Q: The target is a YXWGXW repeat-containing protein from Chitinophagaceae.

Target sequence: MKQWINAAWMACLLCLFMSFADAQRIRVKVRPVRPTVVVKQTPSPGVGHVWIDEDWEPRGQAYGWKGGYWATPPRKGAIYVKGHWAKTRYGWEWVPGHWR

Starting nanobody, numbered sequentially along the chain: QVQLVESGGGSVQAGGSLRLSCAASGRTASELAMAWFRQAPGKERENVAVINPNGQATYYAESVKGRFTISRDNAKNTVYLQMNSLKPEDTAVYYCAADRFLGADFTSPSYYQYWGQGTQVTVSS

This is the structural model for those sequences.
Amino acid sequence: MKQWINAAWMACLLCLFMSFADAQRIRVKVRPVRPTVVVKQTPSPGVGHVWIDEDWEPRGQAYGWKGGYWATPPRKGAIYVKGHWAKTRYGWEWVPGHWR
Amino acid sequence: QVQLVESGGGSVQAGGSLRLSCAASGRTASELAMAWFRQAPGKERENVAVINPNGQATYYAESVKGRFTISRDNAKNTVYLQMNSLKPEDTAVYYCAADRFLGADFTSPSYYQYWGQGTQVTVSS
Repeated sequence: MKQWINAAWMACLLCLFMSFADAQRIRVKVRPVRPTVVVKQTPSPGVGHVWIDEDWEPRGQAYGWKGGYWATPPRKGAIYVKGHWAKTRYGWEWVPGHWR
Repeated sequence: QVQLVESGGGSVQAGGSLRLSCAASGRTASELAMAWFRQAPGKERENVAVINPNGQATYYAESVKGRFTISRDNAKNTVYLQMNSLKPEDTAVYYCAADRFLGADFTSPSYYQYWGQGTQVTVSS
């Protein structure tokens, strides 16, 4: 009985890691509406910076809007791929933008 | 943990001006969206203005648009509400509120995680 707990502990660590990663992605029945704030885009702080007008981050069981900012390239020549909403079997999820 | 402390409230005659301050403390204070709410006696708490973390996105309630200005100084972790052309109906306790993000319901008090103690503004005719 107790010997199985030690082996299951190693398997549970892997499951917890995969579950933890999956738990950072939430799905909503309806895509959130962008808040009706007035956005003032400032001049670019430098070459390669990208203005992010739409970005979302999980906030409990919903998404918070995180737009209206300049993203700094992690290296010279990096290209930003914009985030987007993806329709899944279980609802919509936000796919964050990234640099390539 | 974030703490918010309002200041700058007081009494003023109609047509006058006041500037409210909200000092935020905590490691993530400059990353917060900030809002001003107000509550008059017998009324529900209502949104007055909102500003995003970098100060580039704002919102004003229709009743204060053109008279009030929200701004922030992230070097001081402080948000301001400049209130001009004050009217007796602006009399209320003013609260500073903060949250990590803005959602579609950002004008609802239930949206915000952090709150100050409030500061009284009284506008006499």

A: All structures and effects on binding here are a model's predictions, presumably reasonable guesses, and none is measured.

Q: How does predicted affinity change with glycine in place of the binder's Phe101, in CDR3?

A: It rises, and this variant becomes the parent. Phenylalanine rests against the target's Glu57, Gly64 and Lys66, whereas glycine hydrogen-bonds to Glu57 through its backbone. The binder also gains hydrogen bonds from Asn52 to the target's Gly67 backbone and from the Arg100 backbone to the target's Arg59, and its Ala57 reaches the target's Trp65. Removing the ring probably lets the loops settle closer.

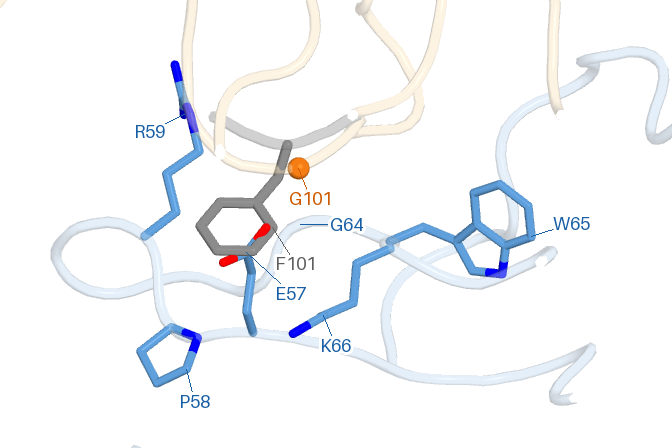
Glycine in place of Phe101 near the target's Glu57, Gly64 and Lys66, with the old side chain gray, the new residue orange and target residues blue. Only one of the repeated predictions is pictured each time, with dashes for its possible hydrogen bonds; the discussion ignores those that don't recur across predictions.

Q: Do leucine in place of Asp99 and isoleucine in place of Leu102, both in CDR3, improve the fit?

A: No, predicted binding worsens sharply, and the complex cannot be modelled reliably. In the parent, Asp99 forms a salt bridge with the target's Arg59, while Leu102 touches the target's Pro35 and shares a backbone hydrogen bond with Trp65. Losing the charge pair is a plausible cause, but this variant cannot separate the two mutations.

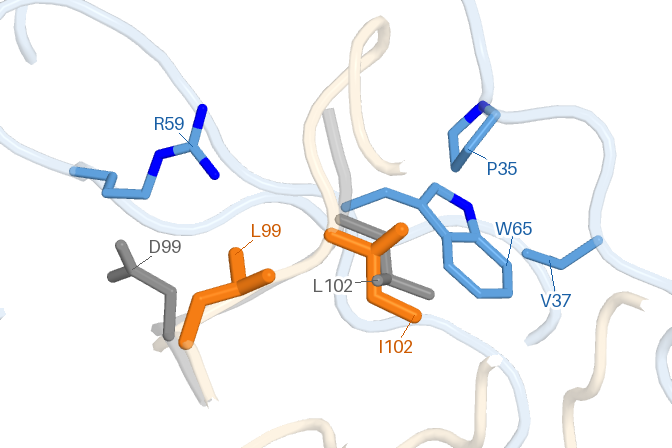
Leucine in place of Asp99 and isoleucine in place of Leu102, with the target's Pro35, Val37, Arg59 and Trp65.

Q: True or false: asparagine in place of Gln56, in CDR2, would impair recognition.

A: False; predicted recognition stays about level, and the parent stands. Both residues pair backbone to backbone with the target's Lys40. Glutamine also hydrogen-bonds to Thr42 and lies against Thr42 and Trp51, whereas the shorter amide bonds to the backbone of Lys40 and Gly68. The binder's Leu102 picks up contact with the target's Trp65, and the gains and losses seem to cancel.

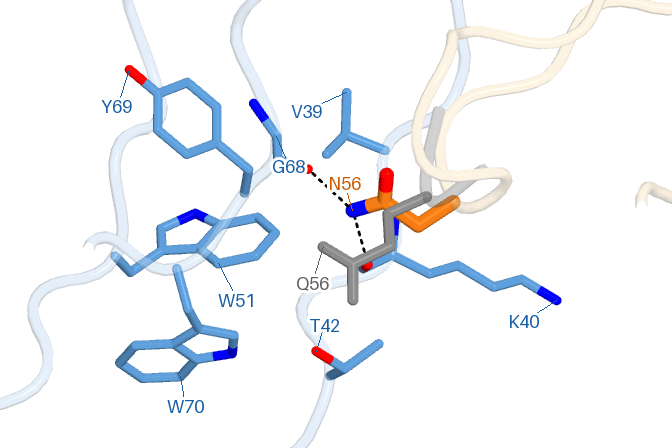
Asparagine in place of Gln56, beside the target's Lys40, Thr42, Trp51 and Gly68.

Q: Summarise the effect of isoleucine in place of Gln56 together with tryptophan in place of Asp99.

A: Predicted binding is reduced. Isoleucine keeps the backbone bond to the target's Lys40 and touches Trp51 and Gly68, but cannot hydrogen-bond to Thr42. Tryptophan lies against the target's Arg59 without the salt bridge, and the binder's Arg100 loses its own salt bridge to the target's Glu57. Trading polar partners for hydrophobic contact appears costly, though either mutation could be responsible.

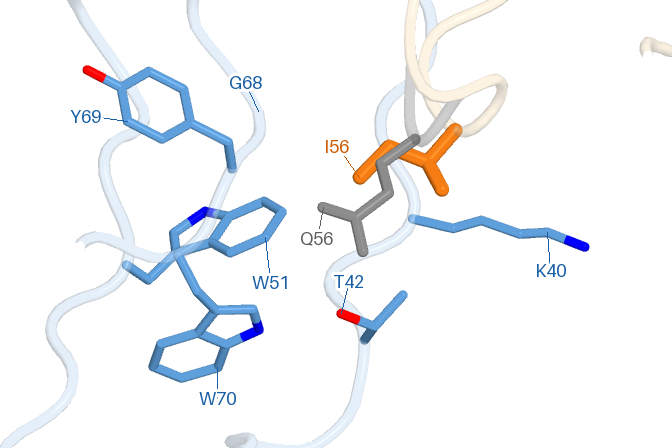
Isoleucine in place of Gln56, near the target's Lys40, Thr42, Trp51 and Gly68.

Q: Does binding rise with serine in place of the binder's Ala57, in CDR2?

A: No, it is predicted to fall steeply, with no dependable placement on the target. The alanine methyl sits among the target's Val37, Val39 and Trp65. A hydroxyl there would probably shed water without finding a hydrogen-bond partner.

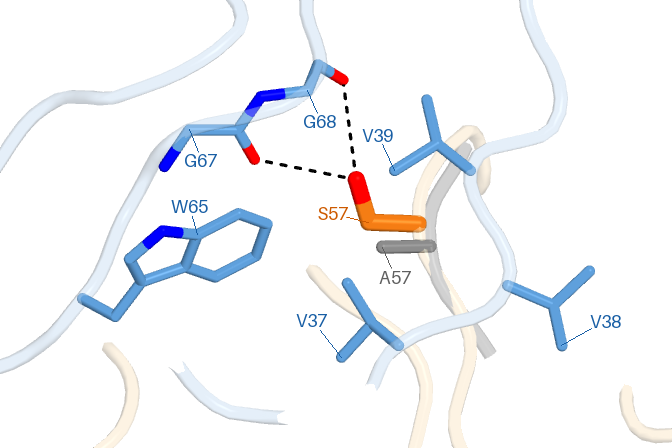
Serine in place of Ala57, among the target's Val37, Val39 and Trp65.

Q: What happens to affinity with glutamate in place of Thr58, also in CDR2?

A: Predicted affinity falls. Glutamate keeps threonine's backbone pairing with the target's Val38 and adds contact and a salt bridge with Lys40, while the binder's Arg100 loses its backbone bond to the target's Arg59. The contacts do not fully explain the drop, though an exposed salt bridge often contributes little.

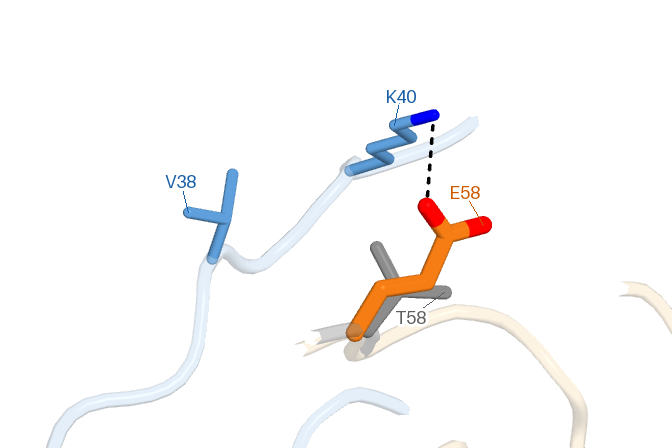
Glutamate in place of Thr58, with the target's Val38 and Lys40.

Q: Does valine in place of the binder's Ala57 improve complementarity?

A: No, predicted binding is far worse, and no convincing complex emerges. Valine is hydrophobic like the target's Val37, Val39 and Trp65 around the alanine, but its two extra methyl groups probably do not fit. Taken with serine, this suggests a site selective for both size and polarity.

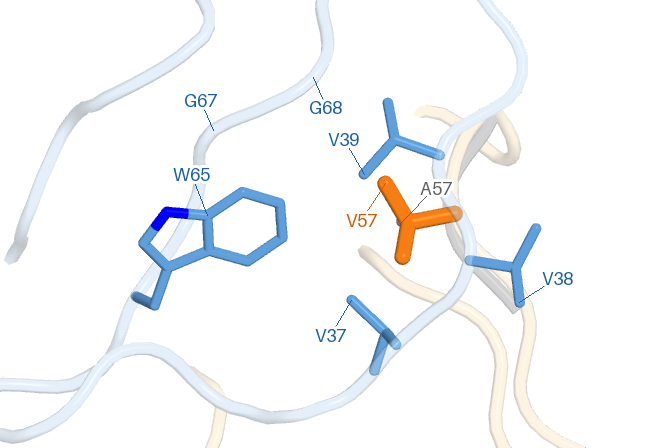
Valine in place of Ala57, laid onto the parent's pose near the target's Val37, Val39 and Trp65.

Q: Is it true that isoleucine in place of Glu31, in CDR1, with tyrosine in place of Gly101, would impair recognition?

A: True, recognition is predicted to weaken. Neither residue at 31 makes lasting contact with the target. Tyrosine hydrogen-bonds to the target's Glu57 and covers Glu57, Gly64 and Lys66, and the binder's Ala104 touches the target's Val33. However, the binder's Asn52 and Arg100 lose the hydrogen bonds that arrived with glycine. That echoes the original phenylalanine and points toward the ring, although an effect of Ile31 cannot be excluded.

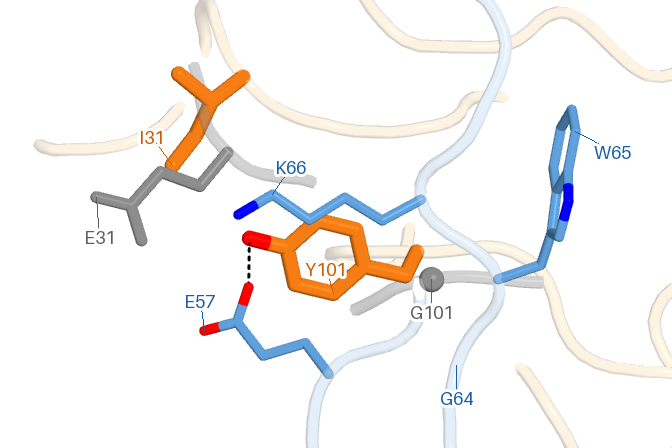
The variant with isoleucine in place of Glu31 and tyrosine in place of Gly101, with the target's Glu57, Gly64, Trp65 and Lys66.

Q: What is the consequence of lysine in place of Leu102?

A: Predicted binding is greatly reduced, and the binder's position becomes uncertain. Leucine meets the target's Pro35 and pairs with the Trp65 backbone. A charged side chain is presumably hard to accommodate on this nonpolar patch.

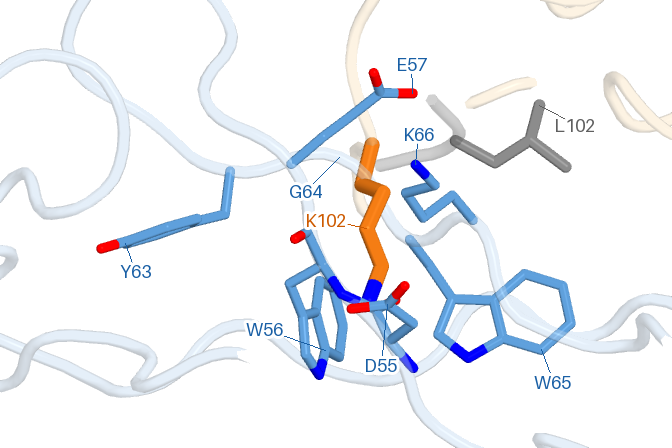
Lysine in place of Leu102, laid onto the parent's pose near the target's Asp55, Glu57 and Trp65.

Q: Determine whether binding rises with proline in place of Gly101.

A: No, it falls in the prediction. Proline touches the target's Glu57 and Lys66, but it has no backbone NH, and glycine's hydrogen bond to Glu57 disappears. The binder's Arg100 also loses its backbone bond to the target's Arg59. As with the aromatic residues, a side chain here seems to disturb the loop's close approach.

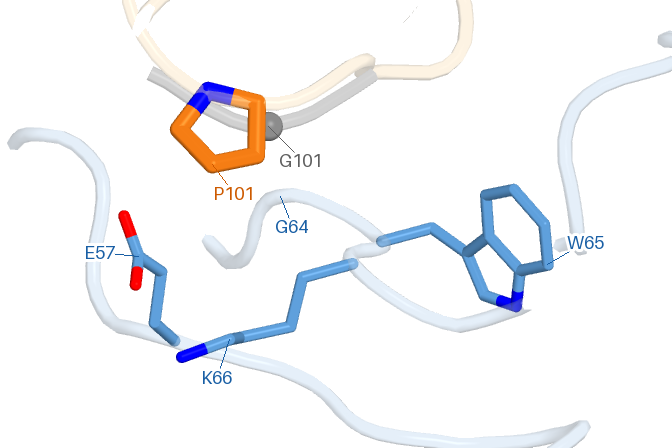
Proline in place of Gly101, beside the target's Glu57 and Lys66.

Q: Describe the change in affinity with threonine in place of Tyr59, in CDR2.

A: Predicted affinity drops sharply, leaving no trustworthy model of the complex. Tyrosine only grazes the target's Thr36 and Val37, so direct contacts do not explain this. Its ring may support the binder's own structure there.

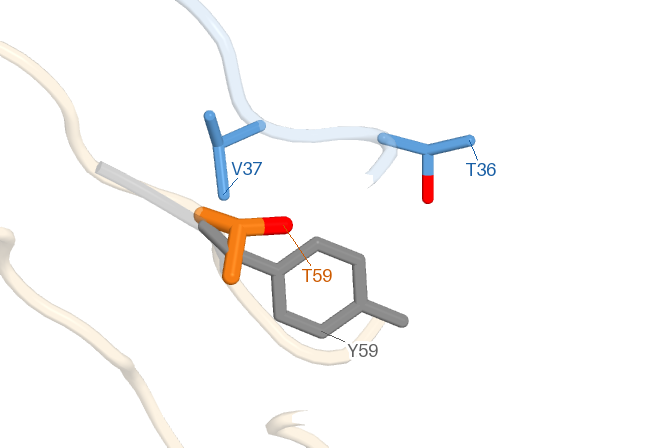
Threonine in place of Tyr59, laid onto the parent's pose by the target's Thr36 and Val37.

Q: Do glutamine in place of Asn52 and valine in place of Ala57, both in CDR2, improve the fit?

A: No, binding is expected to be much worse, with no reliable docking. Asn52 hydrogen-bonds to the target's Gly67 backbone, and a longer amide might overshoot. But valine alone is already just as disruptive at the site lined by the target's Val37, Val39 and Trp65, so little can be inferred about glutamine.

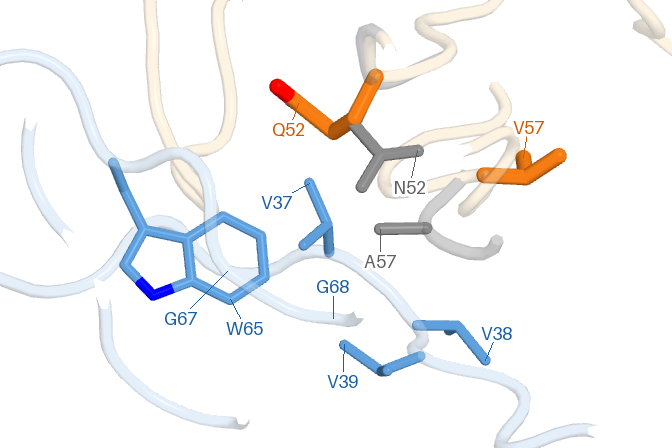
Glutamine in place of Asn52 and valine in place of Ala57, laid onto the parent's pose near the target's Val37, Val39, Trp65 and Gly67.

Q: True or false: histidine in place of Arg100, in CDR3, would impair recognition.

A: False; predicted recognition improves, and this variant, still carrying Gly101, becomes the parent. Arginine makes a salt bridge with the target's Glu57 and a backbone hydrogen bond to Arg59. Histidine instead nestles against both, while the binder's Gln56 loses its close packing with the target's Thr42. A compact, mostly neutral ring may fit better and avoid placing positive charge beside Arg59.

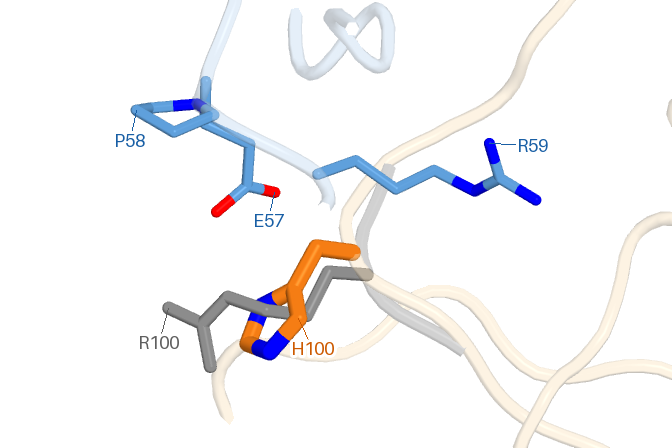
Histidine in place of Arg100, with the target's Glu57, Pro58 and Arg59.

Q: Summarise the effect of aspartate in place of Thr58.

A: Predicted binding is much reduced, and no credible arrangement is found. Threonine pairs with the target's Val38 through the backbone, and its branched side chain favors an extended conformation. Glutamate favors that shape less and aspartate less still, which could explain both results.

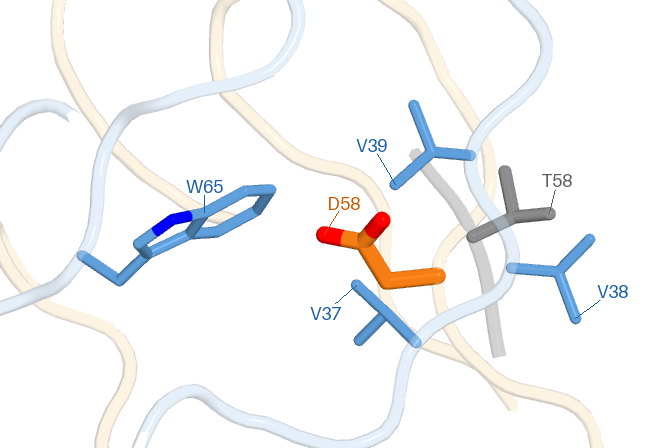
Aspartate in place of Thr58, laid onto the parent's pose near the target's Val37, Val38 and Val39.

Q: Does binding rise with serine in place of Asn54, in CDR2, and isoleucine in place of Leu102?

A: Yes, it is predicted to rise, and both mutations pass into the parent. Serine keeps asparagine's contact with the target's Tyr69 and adds a hydrogen bond to the Gly68 backbone. Isoleucine retains the Pro35 contact and Trp65 backbone bond, and also fits against Val37 and Trp65. Elsewhere, the binder's Asn52 bonds to the target's Gly68, His100 bonds to Glu57 and Gln56 regains its packing with Thr42, while Phe106 leaves Thr36.

Neither mutation can take sole credit. Still, Ile102 is tolerated here, which casts suspicion on Leu99 in their earlier pairing.

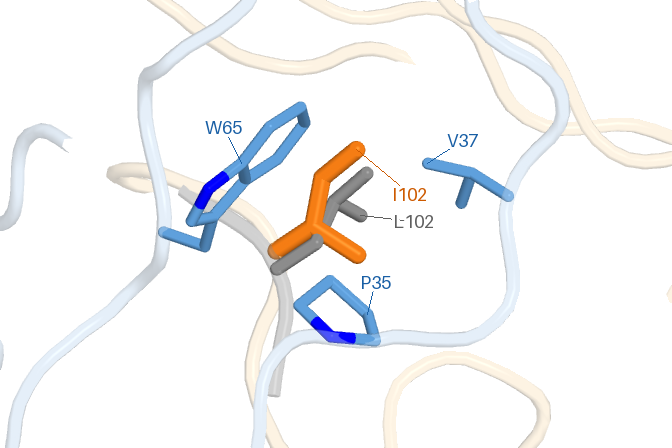
Isoleucine in place of Leu102, against the target's Pro35, Val37 and Trp65.

Q: On this parent, how does affinity change with valine in place of the binder's Ala57?

A: Predicted affinity falls steeply. Alanine now touches the target's Val39 and Trp65. Valine reaches Val37 as well, but the binder's Ile102 loses its contact with that same residue, which suggests crowding.

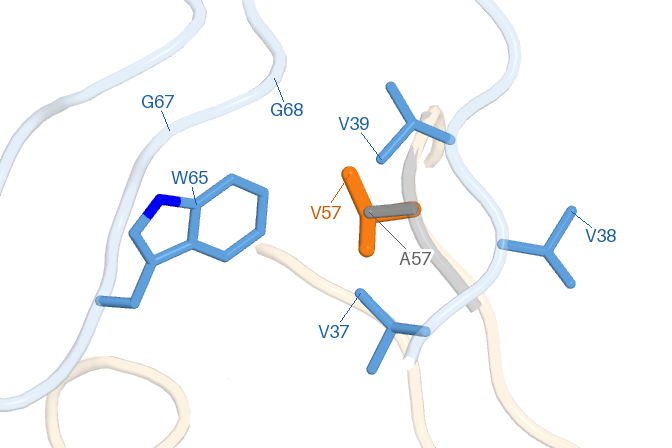
Valine in place of Ala57, surrounded by the target's Val37, Val39 and Trp65.

Q: Does tyrosine in place of Asp99 improve complementarity?

A: No, predicted binding worsens greatly, and the complex cannot be placed with confidence. Aspartate lies against the target's Arg59 and pairs with its charge, which tyrosine cannot do. This single mutation supports the inference that the salt bridge matters, consistent with the leucine and tryptophan variants.

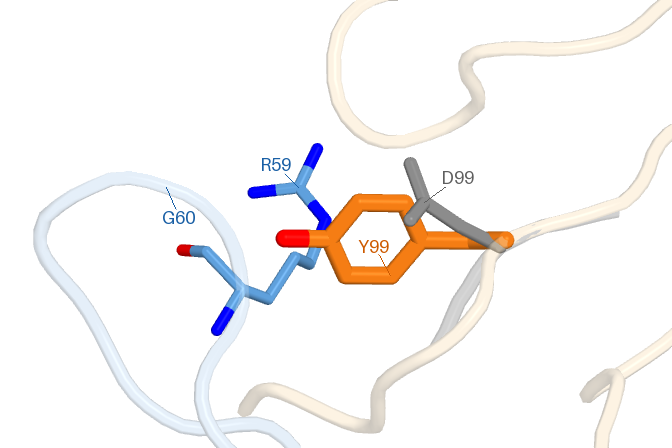
Tyrosine in place of Asp99, laid onto the parent's pose near the target's Arg59 and Gly60.

Q: Which design comes out best overall?

A: The one carrying Ser54, His100, Gly101 and Ile102. It is predicted to bind far better than the starting nanobody, with a confidently modelled interface.

Final sequence: QVQLVESGGGSVQAGGSLRLSCAASGRTASELAMAWFRQAPGKERENVAVINPSGQATYYAESVKGRFTISRDNAKNTVYLQMNSLKPEDTAVYYCAADHGIGADFTSPSYYQYWGQGTQVTVSS

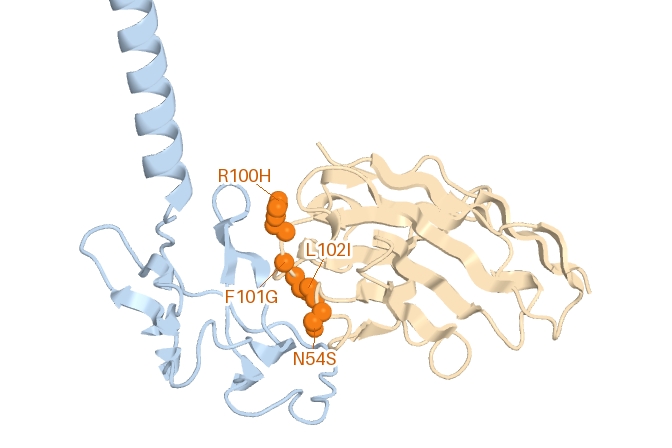
The whole final complex, with the target pale blue, the binder pale orange and the side chains that differ from the start as orange spheres.

Q: What does this target want from a binder?

A: The predictions favor a close fit by CDR2 and CDR3, rich in backbone hydrogen bonds. In CDR2, Gln56 and Thr58 pair with the target's Lys40 and Val38; an amide suits position 56 and threonine suits 58. Between them, the binder needs alanine's small nonpolar side chain against the target's Val39 and Trp65. The short polar Asn52 and Ser54 bond to the target's backbone around Gly67 and Gly68, and Tyr59 is worth keeping despite its light contact.

In CDR3, they favor aspartate at 99 for the target's Arg59, which the binder's Tyr111 also engages, then histidine at 100 and glycine at 101 for the target's Glu57. Position 102 suits a branched hydrophobic residue, which joins Phe106 on the target's Pro35 and Val37.

They argue against added bulk or polarity at the binder's position 57, acids at 58, loss of the acid at 99, rings at 101 and lysine at 102. An added contact or salt bridge does not guarantee better predicted binding, especially when it costs a neighbor its hydrogen bond.